Student: The target is RAM2, the alpha subunit of protein farnesyltransferase/geranylgeranyltransferase type-1 from Saccharomyces cerevisiae: MEEYDYSDVKPLPIETDLQDELCRIMYTEDYKRLMGLARALISLNELSPRALQLTAEIIDVAPAFYTIWNYRFNIVRHMMSESEDTVLYLNKELDWLDEVTLNNPKNYQIWSYRQSLLKLHPSPSFKRELPILKLMIDDDSKNYHVWSYRKWCCLFFSDFQHELAYASDLIETDIYNNSAWTHRMFYWVNAKDVISKVELADELQFIMDKIQLVPQNISPWTYLRGFQELFHDRLQWDSKVVDFATTFIGDVLSLPIGSPEDLPEIESSYALEFLAYHWGADPCTRDNAVKAYSLLAIKYDPIRKNLWHHKINNLN

The starting nanobody, numbered sequentially along its chain, is: QVQLVESGGGMVQPGGSLRLSCAASGFIFSIYAMSWVRRAPGKGPEWVSTISGSGGSTSYADSVKGRFTISRDNAKNTLYLQMNSLKPEDTALYYCARDLTTYYDSGSEFDYWGQGTQVTVSS

In silico complex, binder last:
């Protein structure tokens, strides 16, 4: 809301020739003035309340310019060091950043700047981050930058206590939300040094229950494979999972001799893929893996047939 | 800058009513839960009521259930507390607070407080 006097500042012009042709059409006189003032204040290394306000005005119209974010960070770092209450100063900056985030939901520079503010903060709080994170994920549950920031927060704060429940709530709302499944794996990989056999068994049951509800959903099958790869030495479940996955493919491995149109329908092509992967890891079952990949190439996932042929070749 | 400014306090006889308001500025009001907290003379803070950011969920301390109603107007960035059937024990300084407590937490966590508005219930 403050209006500042810049009459002592000579704006520095834009220096590129392409700017003169295409960017004149795209730039208002107000934008040119703001950027000219910013270049001048940066060159003077002015770290002042008016410079801070100028960066906010530029971010409002051009939020993708890294140089302006870096300049603002330098101003904030300087002014907070002179503040009587550094916690209050940085919390005020985070509150401002929330409003910028609301107005620019796809801008990843915001999240990088936010990390820098938390690293600078003498008493950062993960709970303080949760309202804006919830707003942004509710708006777009697949926003990669917001999810990456939430994961960074978990690691930065060493705090995972709500993340399993949060991922579960999102999966209950939309079982196809791959970002929620990926975040659930992030929890198991990062939250605990030791995972009990009871916890692993409960997680396997959770995965199997969600597959049973929608067998042709790729997300829980990919999650199951990833869980197996990460924790297989601690899982005693090979026959249980193979028996479970087999229920979704019927008798397809007992081939009728003939063409693809003689093959039956199956409940999940992802079950067949999972079994092929499982059987490919053991020389004793490698022939079953070759057959499963062949069936995927011929009928059950022919769009990816080159992938399946590649998988077969690698088994030799 | 975050500001929370309470108003609407005053003196009232037992059984009377008051409506407290809290004007919020400097943050996205609608994404934060808000609480009323009171401090009686010689006592520590006592949680009174909480309302979710959307206004869809409310909770109350047992001592005020059925007498107090928390509400919010997100278009006006204002939190309210309607206090009916007031008792002398409701005499306190009433604070508006921005509430970071999640539904998984066992305790309260508030990061900003107002200056408070005095409510006095006496004959």
């Amino acid at each position: 809301m403050e209006e500042y006097d810049y009459s002592d500042v000579k704006p520095l012009p834009i220096e590129t020739d392409l700017q003169d042709e295409l960017c004149r059409i795209m730039y208002t006189e107000d934008y040119k003035r703001l950027m000219g003032l910013a270049r001048a204040l940066i060159s003077l290394n002015e770290l002042s309340p008016r410079a801070l306000q100028l960066t906010a005005e530029i971010i409002d119209v051009a939020p993708a310019f890294y140089t302006i974010w870096n300049y603002r960070f330098n101003i904030v770092r300087h002014m907070m060091s002179e503040s009587e209450d550094t916690v209050l100063y940085l919390n005020k900056e985070l509150d401002w950043l929330d409003e910028v985030t609301l107005n620019n939901p796809k801008n990843y520079q915001i999240w990088s700047y936010r990390q820098s503010l938390l690293k600078l903060h003498p008493s950062p709080s993960f709970k303080r981050e949760l309202p804006i994170l919830k707003l942004m994920i509710d708006d777009d549950s697949k926003n990669y930058h917001v999810w990456s920031y939430r994961k960074w927060c978990c690691l930065f704060f060493s705090d995972f206590q709500h993340e399993l429940a949060y991922a579960s709530d999102l999966i209950e709302t939309d079982i196809y939300n791959n970002s929620a499944w990926t975040h659930r794996m992030f929890y198991w990989v990062n939250a605990k040094d030791v995972i009990s056999k009871v916890e692993l068994a409960d997680e396997l049951q959770f995965i199997m229950d969600k597959i049973q509800l929608v067998p042709q959903n790729i997300s829980p099958w990919t999650y199951l494979r990833g869980f197996q790869e990460l924790f297989h030495d601690r899982l005693q479940w090979d026959s249980k999972v193979v028996d479970f996955a087999t229920t979704f493919i019927g008798d397809v491995l007992s081939l009728p001799i003939g063409s693809p149109e003689d093959l039956p329908e199956i409940e999940s092509s992802y079950a067949l893929e999972f079994l092929a992967y499982h059987w490919g890891a053991d020389p004793c079952t490698r022939d079953n893996a070759v057959k499963a990949y062949s069936l995927l190439a011929i009928k059950y996932d022919p769009i990816r047939k080159n992938l399946w042929h590649h998988k077969i070749n690698n088994l030799n | 800058q975050v500001q929370l400014v309470e108003s609407g306090g005053g003196m009232v006889q037992p059984g009377g009513s008051l409506r407290l308001s809290c004007a919020a500025s400097g943050f996205i009001f609608s994404i934060y839960a808000m609480s009323w907290v009171r401090r009686a003379p010689g006592k520590g803070p006592e949680w009174v009521s909480t309302i979710s950011g959307s206004g869809g969920s409310t909770s109350y301390a047992d001592s005020v259930k059925g007498r107090f109603t928390i509400s919010r107007d997100n278009a006006k960035n204002t939190l309210y507390l309607q206090m009916n059937s007031l008792k002398p024990e409701d005499t306190a300084l009433y604070y508006c607070a921005r509430d970071l407590t999640t539904y998984y937490d066992s305790g309260s966590e508030f990061d900003y407080w107002g200056q408070g508005t005095q409510v006095t219930v006496s004959s």

Every structure and outcome here is a computed prediction, with nothing measured in a lab.

What does G107S do in the binder's CDR3, where the glycine has no steady contact with the target?

Tutor: This mutant is expected to be a slightly stronger binder, and it becomes the parent sequence. The serine hydrogen-bonds to target K127, including through the backbone, while binder E109 loses its salt bridge to that lysine. Binder T102 now meets target L130, and binder Y104 gains packing against target Y166 and a backbone hydrogen bond to H162. The small polar side chain probably helps seat the loop.

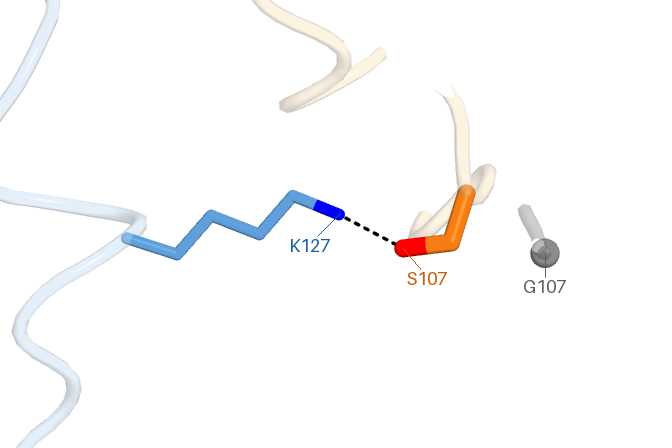
G107S beside target K127, with the old side chain gray, the new one orange and target residues blue. The close-ups each come from a single predicted structure, whose polar contacts are dashed; the text follows the consensus of the predictions, so the two can differ.

Student: Y112 in CDR3 rests against target L88 and hydrogen-bonds to D95. What about Y112H?

Tutor: A weaker binder is expected, so the tyrosine stays. Histidine only grazes target D95, and binder Y104 loses its hydrogen bond to target D169, though binder Y103 gains one. The shorter side chain probably cannot match the reach of tyrosine's hydroxyl.

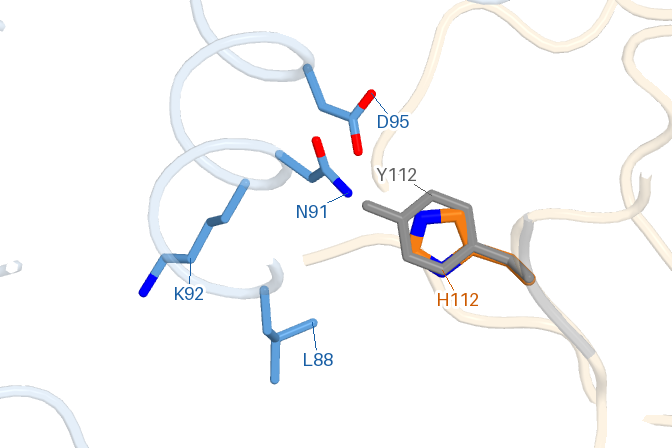
Y112H with target L88, N91, K92 and D95.

Student: And S108G, at a CDR3 serine that just brushes target K127?

Tutor: It is expected to be a slightly stronger binder and is carried forward. The glycine makes no steady contact and nothing changes elsewhere, so the contacts do not explain the gain.

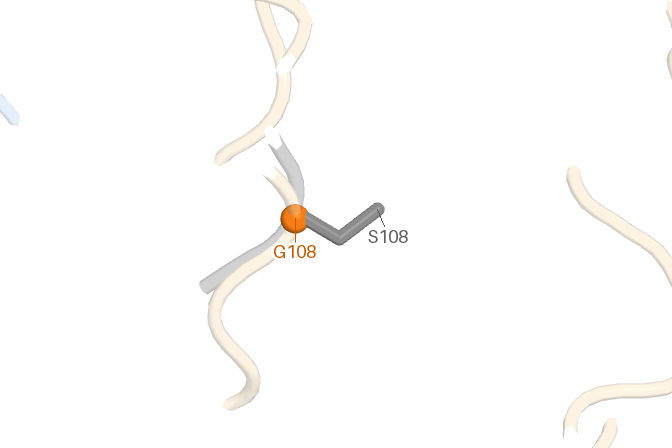
S108G, with no target residue close enough to draw.

Student: How does Y32W/S107G/G108S fare? Y32 in CDR1 hydrogen-bonds to target D98 and lies against P131. In CDR3, S107 bonds to target K127 and G108 has no steady partner.

Tutor: Predicted binding is about the same, and the parent sequence stands. W32 trades the bond to target D98 for packing against R128, keeping P131, while G107 loses the bonds to target K127. Since this mutant undoes both earlier slight gains yet holds level, the broader tryptophan ring may be compensating.

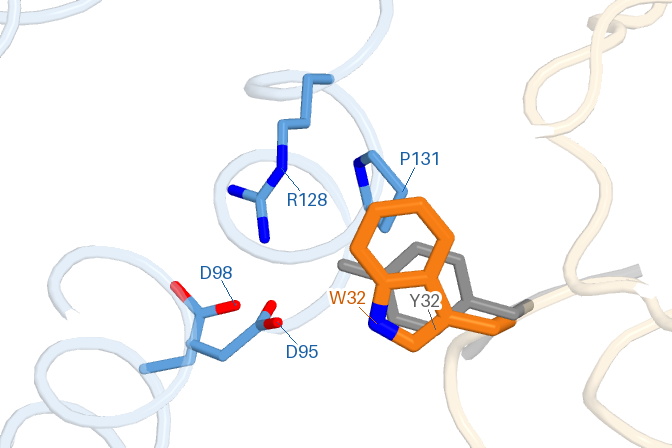
Y32W with target D95, D98, R128 and P131.

Student: What about I28L/Y103P/S107G? I28 in CDR1 sits against target D98 and L102, Y103 in CDR3 skims target D169, and binder S107 holds target K127.

Tutor: No real change in binding is expected, and none of these is kept. L28 adds contact with target E99, while P103 and G107 have no steady partners. At target H162, binder D105 gains a hydrogen bond and binder Y104 loses its backbone bond. Gains and losses may cancel.

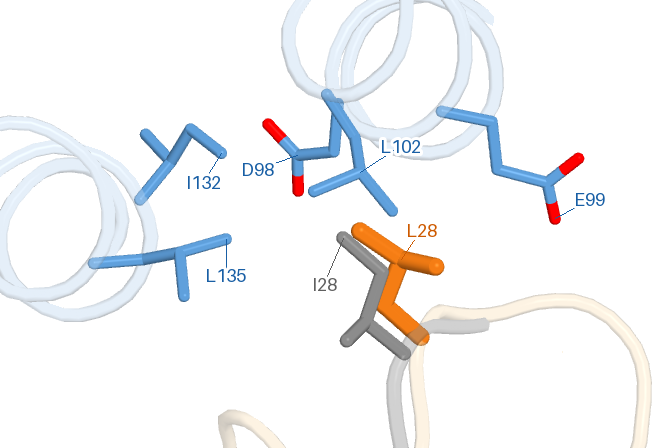
I28L with target D98, E99, L102, I132 and L135.

Student: Suppose the combination is I28L/S30K/G108T. Binder I28 touches target D98 and L102, while S30 in CDR1 and G108 in CDR3 have no regular contact.

Tutor: That mutant is expected to be a weaker binder and is dropped. L28 keeps the same partners, K30 grazes target L102, and T108 finds none. Binder Y104 loses its hydrogen bonds to target H162 and D169 and its packing against A165. That loosening could explain the result, but no single substitution can be blamed.

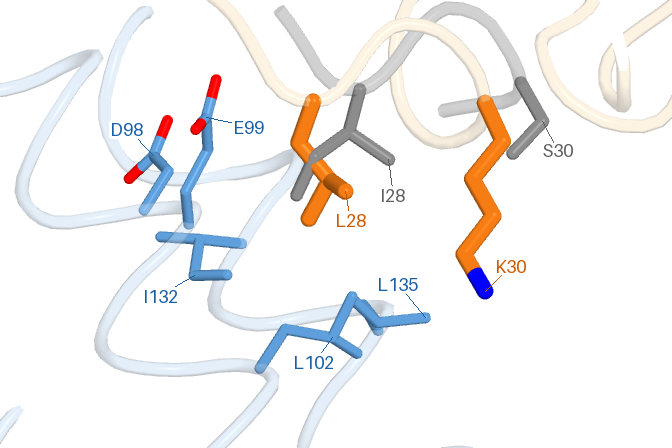
I28L/S30K with target D98, E99, L102, I132 and L135.

Student: T102 in CDR3 lightly touches target L130 in the parent sequence. What happens with T102P?

Tutor: The expectation is a far weaker binder, so threonine remains. The mutant cannot be placed reliably on the target, leaving no contacts to interpret. Proline restricts the backbone and removes its amide hydrogen, which may distort the loop carrying binder Y104.

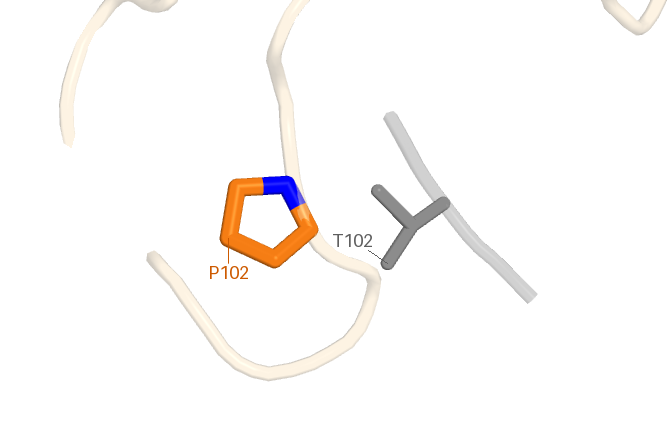
T102P, with the old binder laid onto the new pose and no target residue close enough to draw.

Student: What of I28L/Y32W/S106L? Binder I28 meets target D98 and L102, binder Y32 bonds to target D98 and touches P131, and S106 in CDR3 has no steady partner.

Tutor: This is expected to be a stronger binder, and it becomes the parent sequence. L28 adds target E99, W32 lies against target R128 and P131, and L106 makes no lasting contact. Binder F27 now meets target D95, while binder Q1 and V2 lose their contacts and S107 loses its backbone bond. Better CDR1 packing across the target's helices is a plausible cause, though the substitutions' shares cannot be separated.

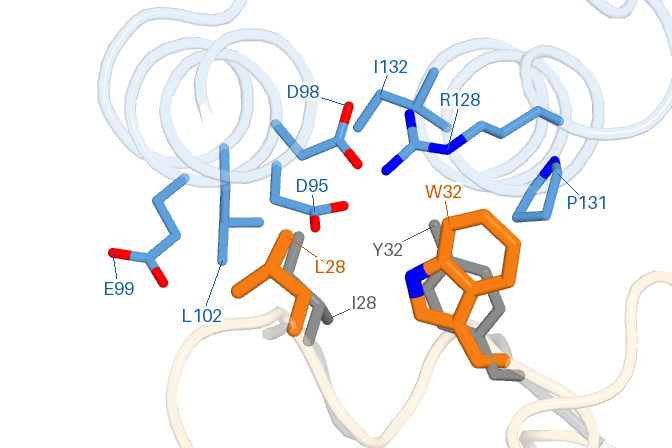
I28L/Y32W with target residues including D98, E99, L102, R128 and P131.

Student: R98 in CDR3 forms a salt bridge with target D95 but sits near the like charge of target R128. How does R98K compare?

Tutor: It is expected to be a slightly weaker binder, so arginine stays. Lysine keeps both the salt bridge and the nearby like charge. Among other shifts, binder L28, T102 and Y104 lose contact with target E99, L130 and A165, respectively. Charge alone seems insufficient, and arginine's broad, flat tip may position the loops better.

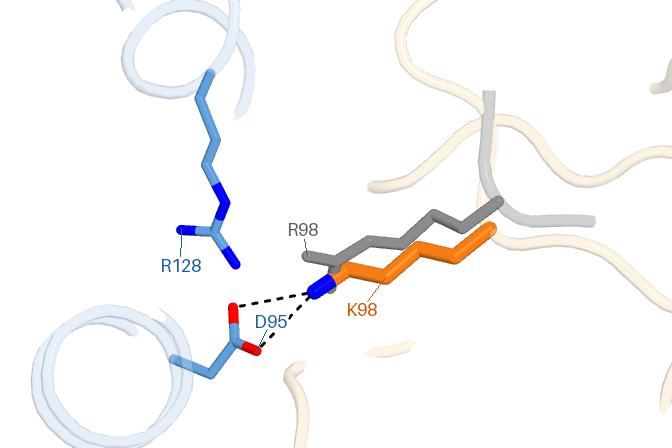
R98K with target D95 and R128.

Student: What does G108T do alone, given that this CDR3 glycine has no steady contact?

Tutor: Expected binding is essentially unchanged, and the parent sequence is retained. Threonine finds no partner either. Binder S107 regains its backbone bond to target K127, while binder L28 slips off target D98 and E99, perhaps an even trade.

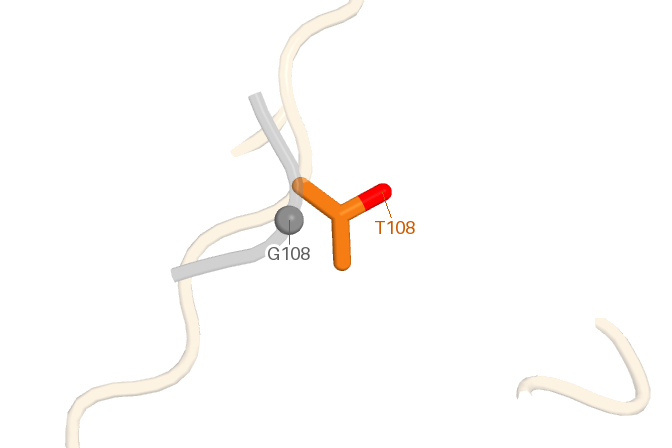
G108T, with no target residue near enough to show.

Student: And S30K/S107G? Binder S30 has no regular partner, and binder S107 hydrogen-bonds to target K127.

Tutor: This mutant is predicted to bind about as well and is not adopted. K30 brushes target L102, G107 loses the hydrogen bond, and CDR3 gives up contacts with target L130, H162 and Y166. New CDR1 contacts with target D98 and E99 may offset that.

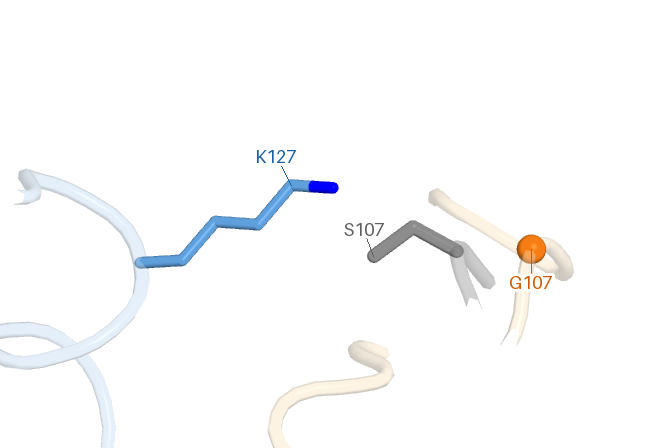
S107G beside target K127.

Student: S30K/S52R/S54E replaces serines in CDR1 and, at 52 and 54, CDR2. None has a steady target contact. What do the charges do?

Tutor: They leave predicted binding about level, so the parent sequence stays. K30 and E54 only skim target L102 and L135, respectively, R52 engages nothing, and binder Y104 loses its backbone bond to target H162. No new charge finds a salt bridge, which may be why little changes.

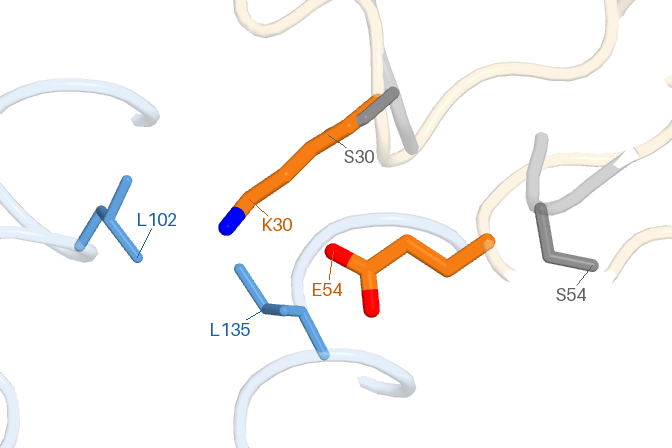
S30K/S54E with target L102 and L135.

Student: How about S30K/S54E/G108T, again at binder positions without steady contacts?

Tutor: A stronger binder is expected, and this becomes the parent sequence. K30 grazes target L102, E54 and T108 have no lasting partners, and binder S107 recovers its backbone bond to target K127. G108T alone restores that bond without a gain, so the contacts do not really explain this. The benefit may depend on the combination.

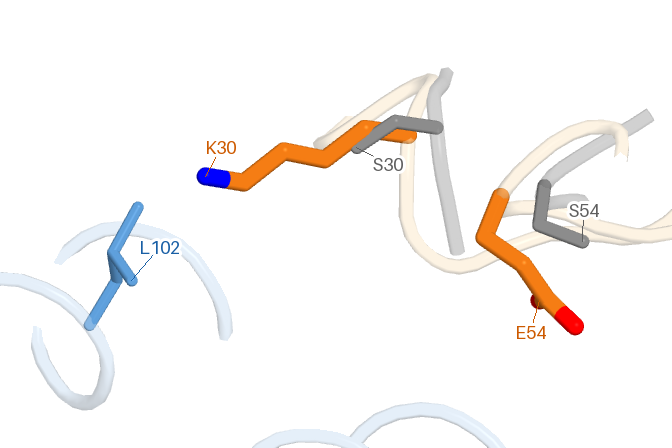
S30K/S54E with target L102.

Student: What follows from S52R/Y103P/S107G? Binder S52 has no steady partner, binder Y103 brushes target D169, and binder S107 bonds to target K127.

Tutor: It is expected to be a comparable binder and is set aside. None of the new residues holds a contact. CDR3 loses interactions with target K127 and L130 and the backbone bond to H162, but binder D105 gains a hydrogen bond to that histidine, which may partly compensate.

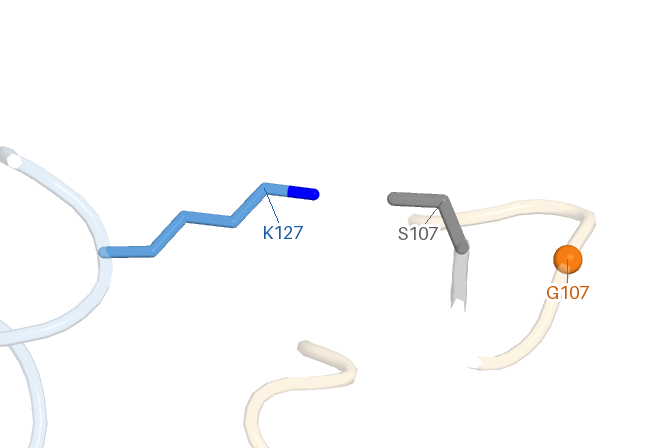
S107G with target K127.

Student: L100 in CDR3 lies against target K127. What does L100Y bring?

Tutor: The mutant is expected to be a far weaker binder, so leucine is kept. Tyrosine touches both target K127 and R128, while binder Y104 loses its backbone bond to target H162. Other mutants lose that bond at little cost, so it hardly accounts for so large a drop. The bulkier ring may crowd this site.

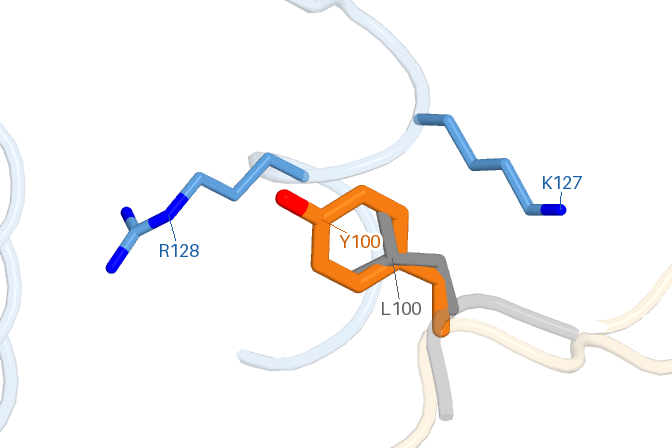
L100Y with target K127 and R128.

Student: And G26H/W32L in CDR1? G26 grazes target D95, and W32 rests against target R128 and P131.

Tutor: Here a far weaker binder is expected, and the parent sequence stands. The predicted placement is too uncertain to give contacts. Losing the aromatic surface could matter, as could replacing a flexible glycine, and this mutant cannot distinguish them.

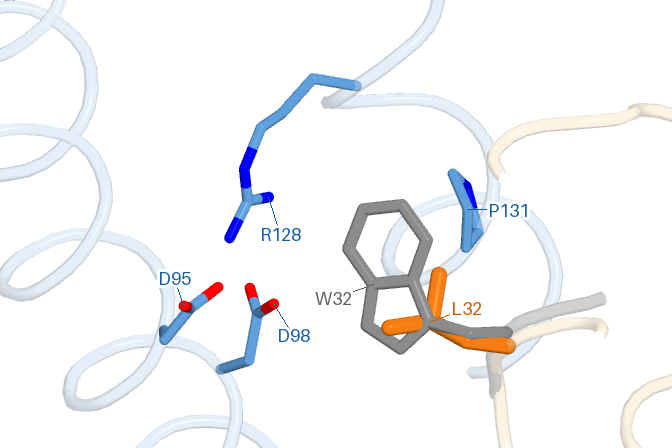
W32L with target D95, D98, R128 and P131.

Student: Which design is best overall?

Tutor: The one carrying I28L/S30K/Y32W/S54E/S106L/G107S/S108T relative to the start. It is expected to be a far stronger binder than the starting nanobody, with moderate confidence in its predicted interface. Its sequence is: QVQLVESGGGMVQPGGSLRLSCAASGFLFKIWAMSWVRRAPGKGPEWVSTISGEGGSTSYADSVKGRFTISRDNAKNTLYLQMNSLKPEDTALYYCARDLTTYYDLSTEFDYWGQGTQVTVSS

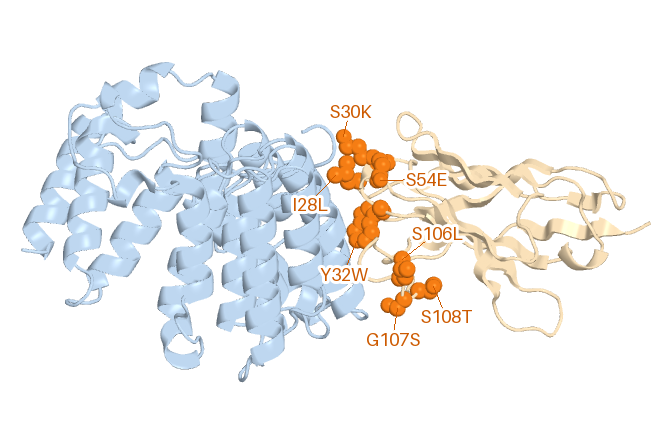
The final complex, with the target pale blue, the binder pale orange and side chains that differ from the start as orange spheres.

Student: So what does this target want from a binder?

Tutor: The predictions favor hydrophobic CDR1 side chains spread over the target's helices: F27 against target D95, L28 against target D98, E99 and L102, I31 against target P131, I132 and L135, and a large aromatic at 32 against target R128 and P131.

In CDR3 they favor complementary charges, pairing binder R98 with target D95, binder D105 with target K127, and binder D111 with target R128. Tyrosine suits binder position 112, where it reaches target D95. Binder Y104 spans target H162, A165, Y166 and D169, though no substitution tests it. Serine at binder 107 offers a modest, dispensable benefit at target K127, and peripheral positions such as 30, 54 and 108 are best judged in combination.

They disfavor proline at binder 102, tyrosine in place of leucine at 100, histidine at 112, the G26H/W32L pair and, mildly, lysine at 98.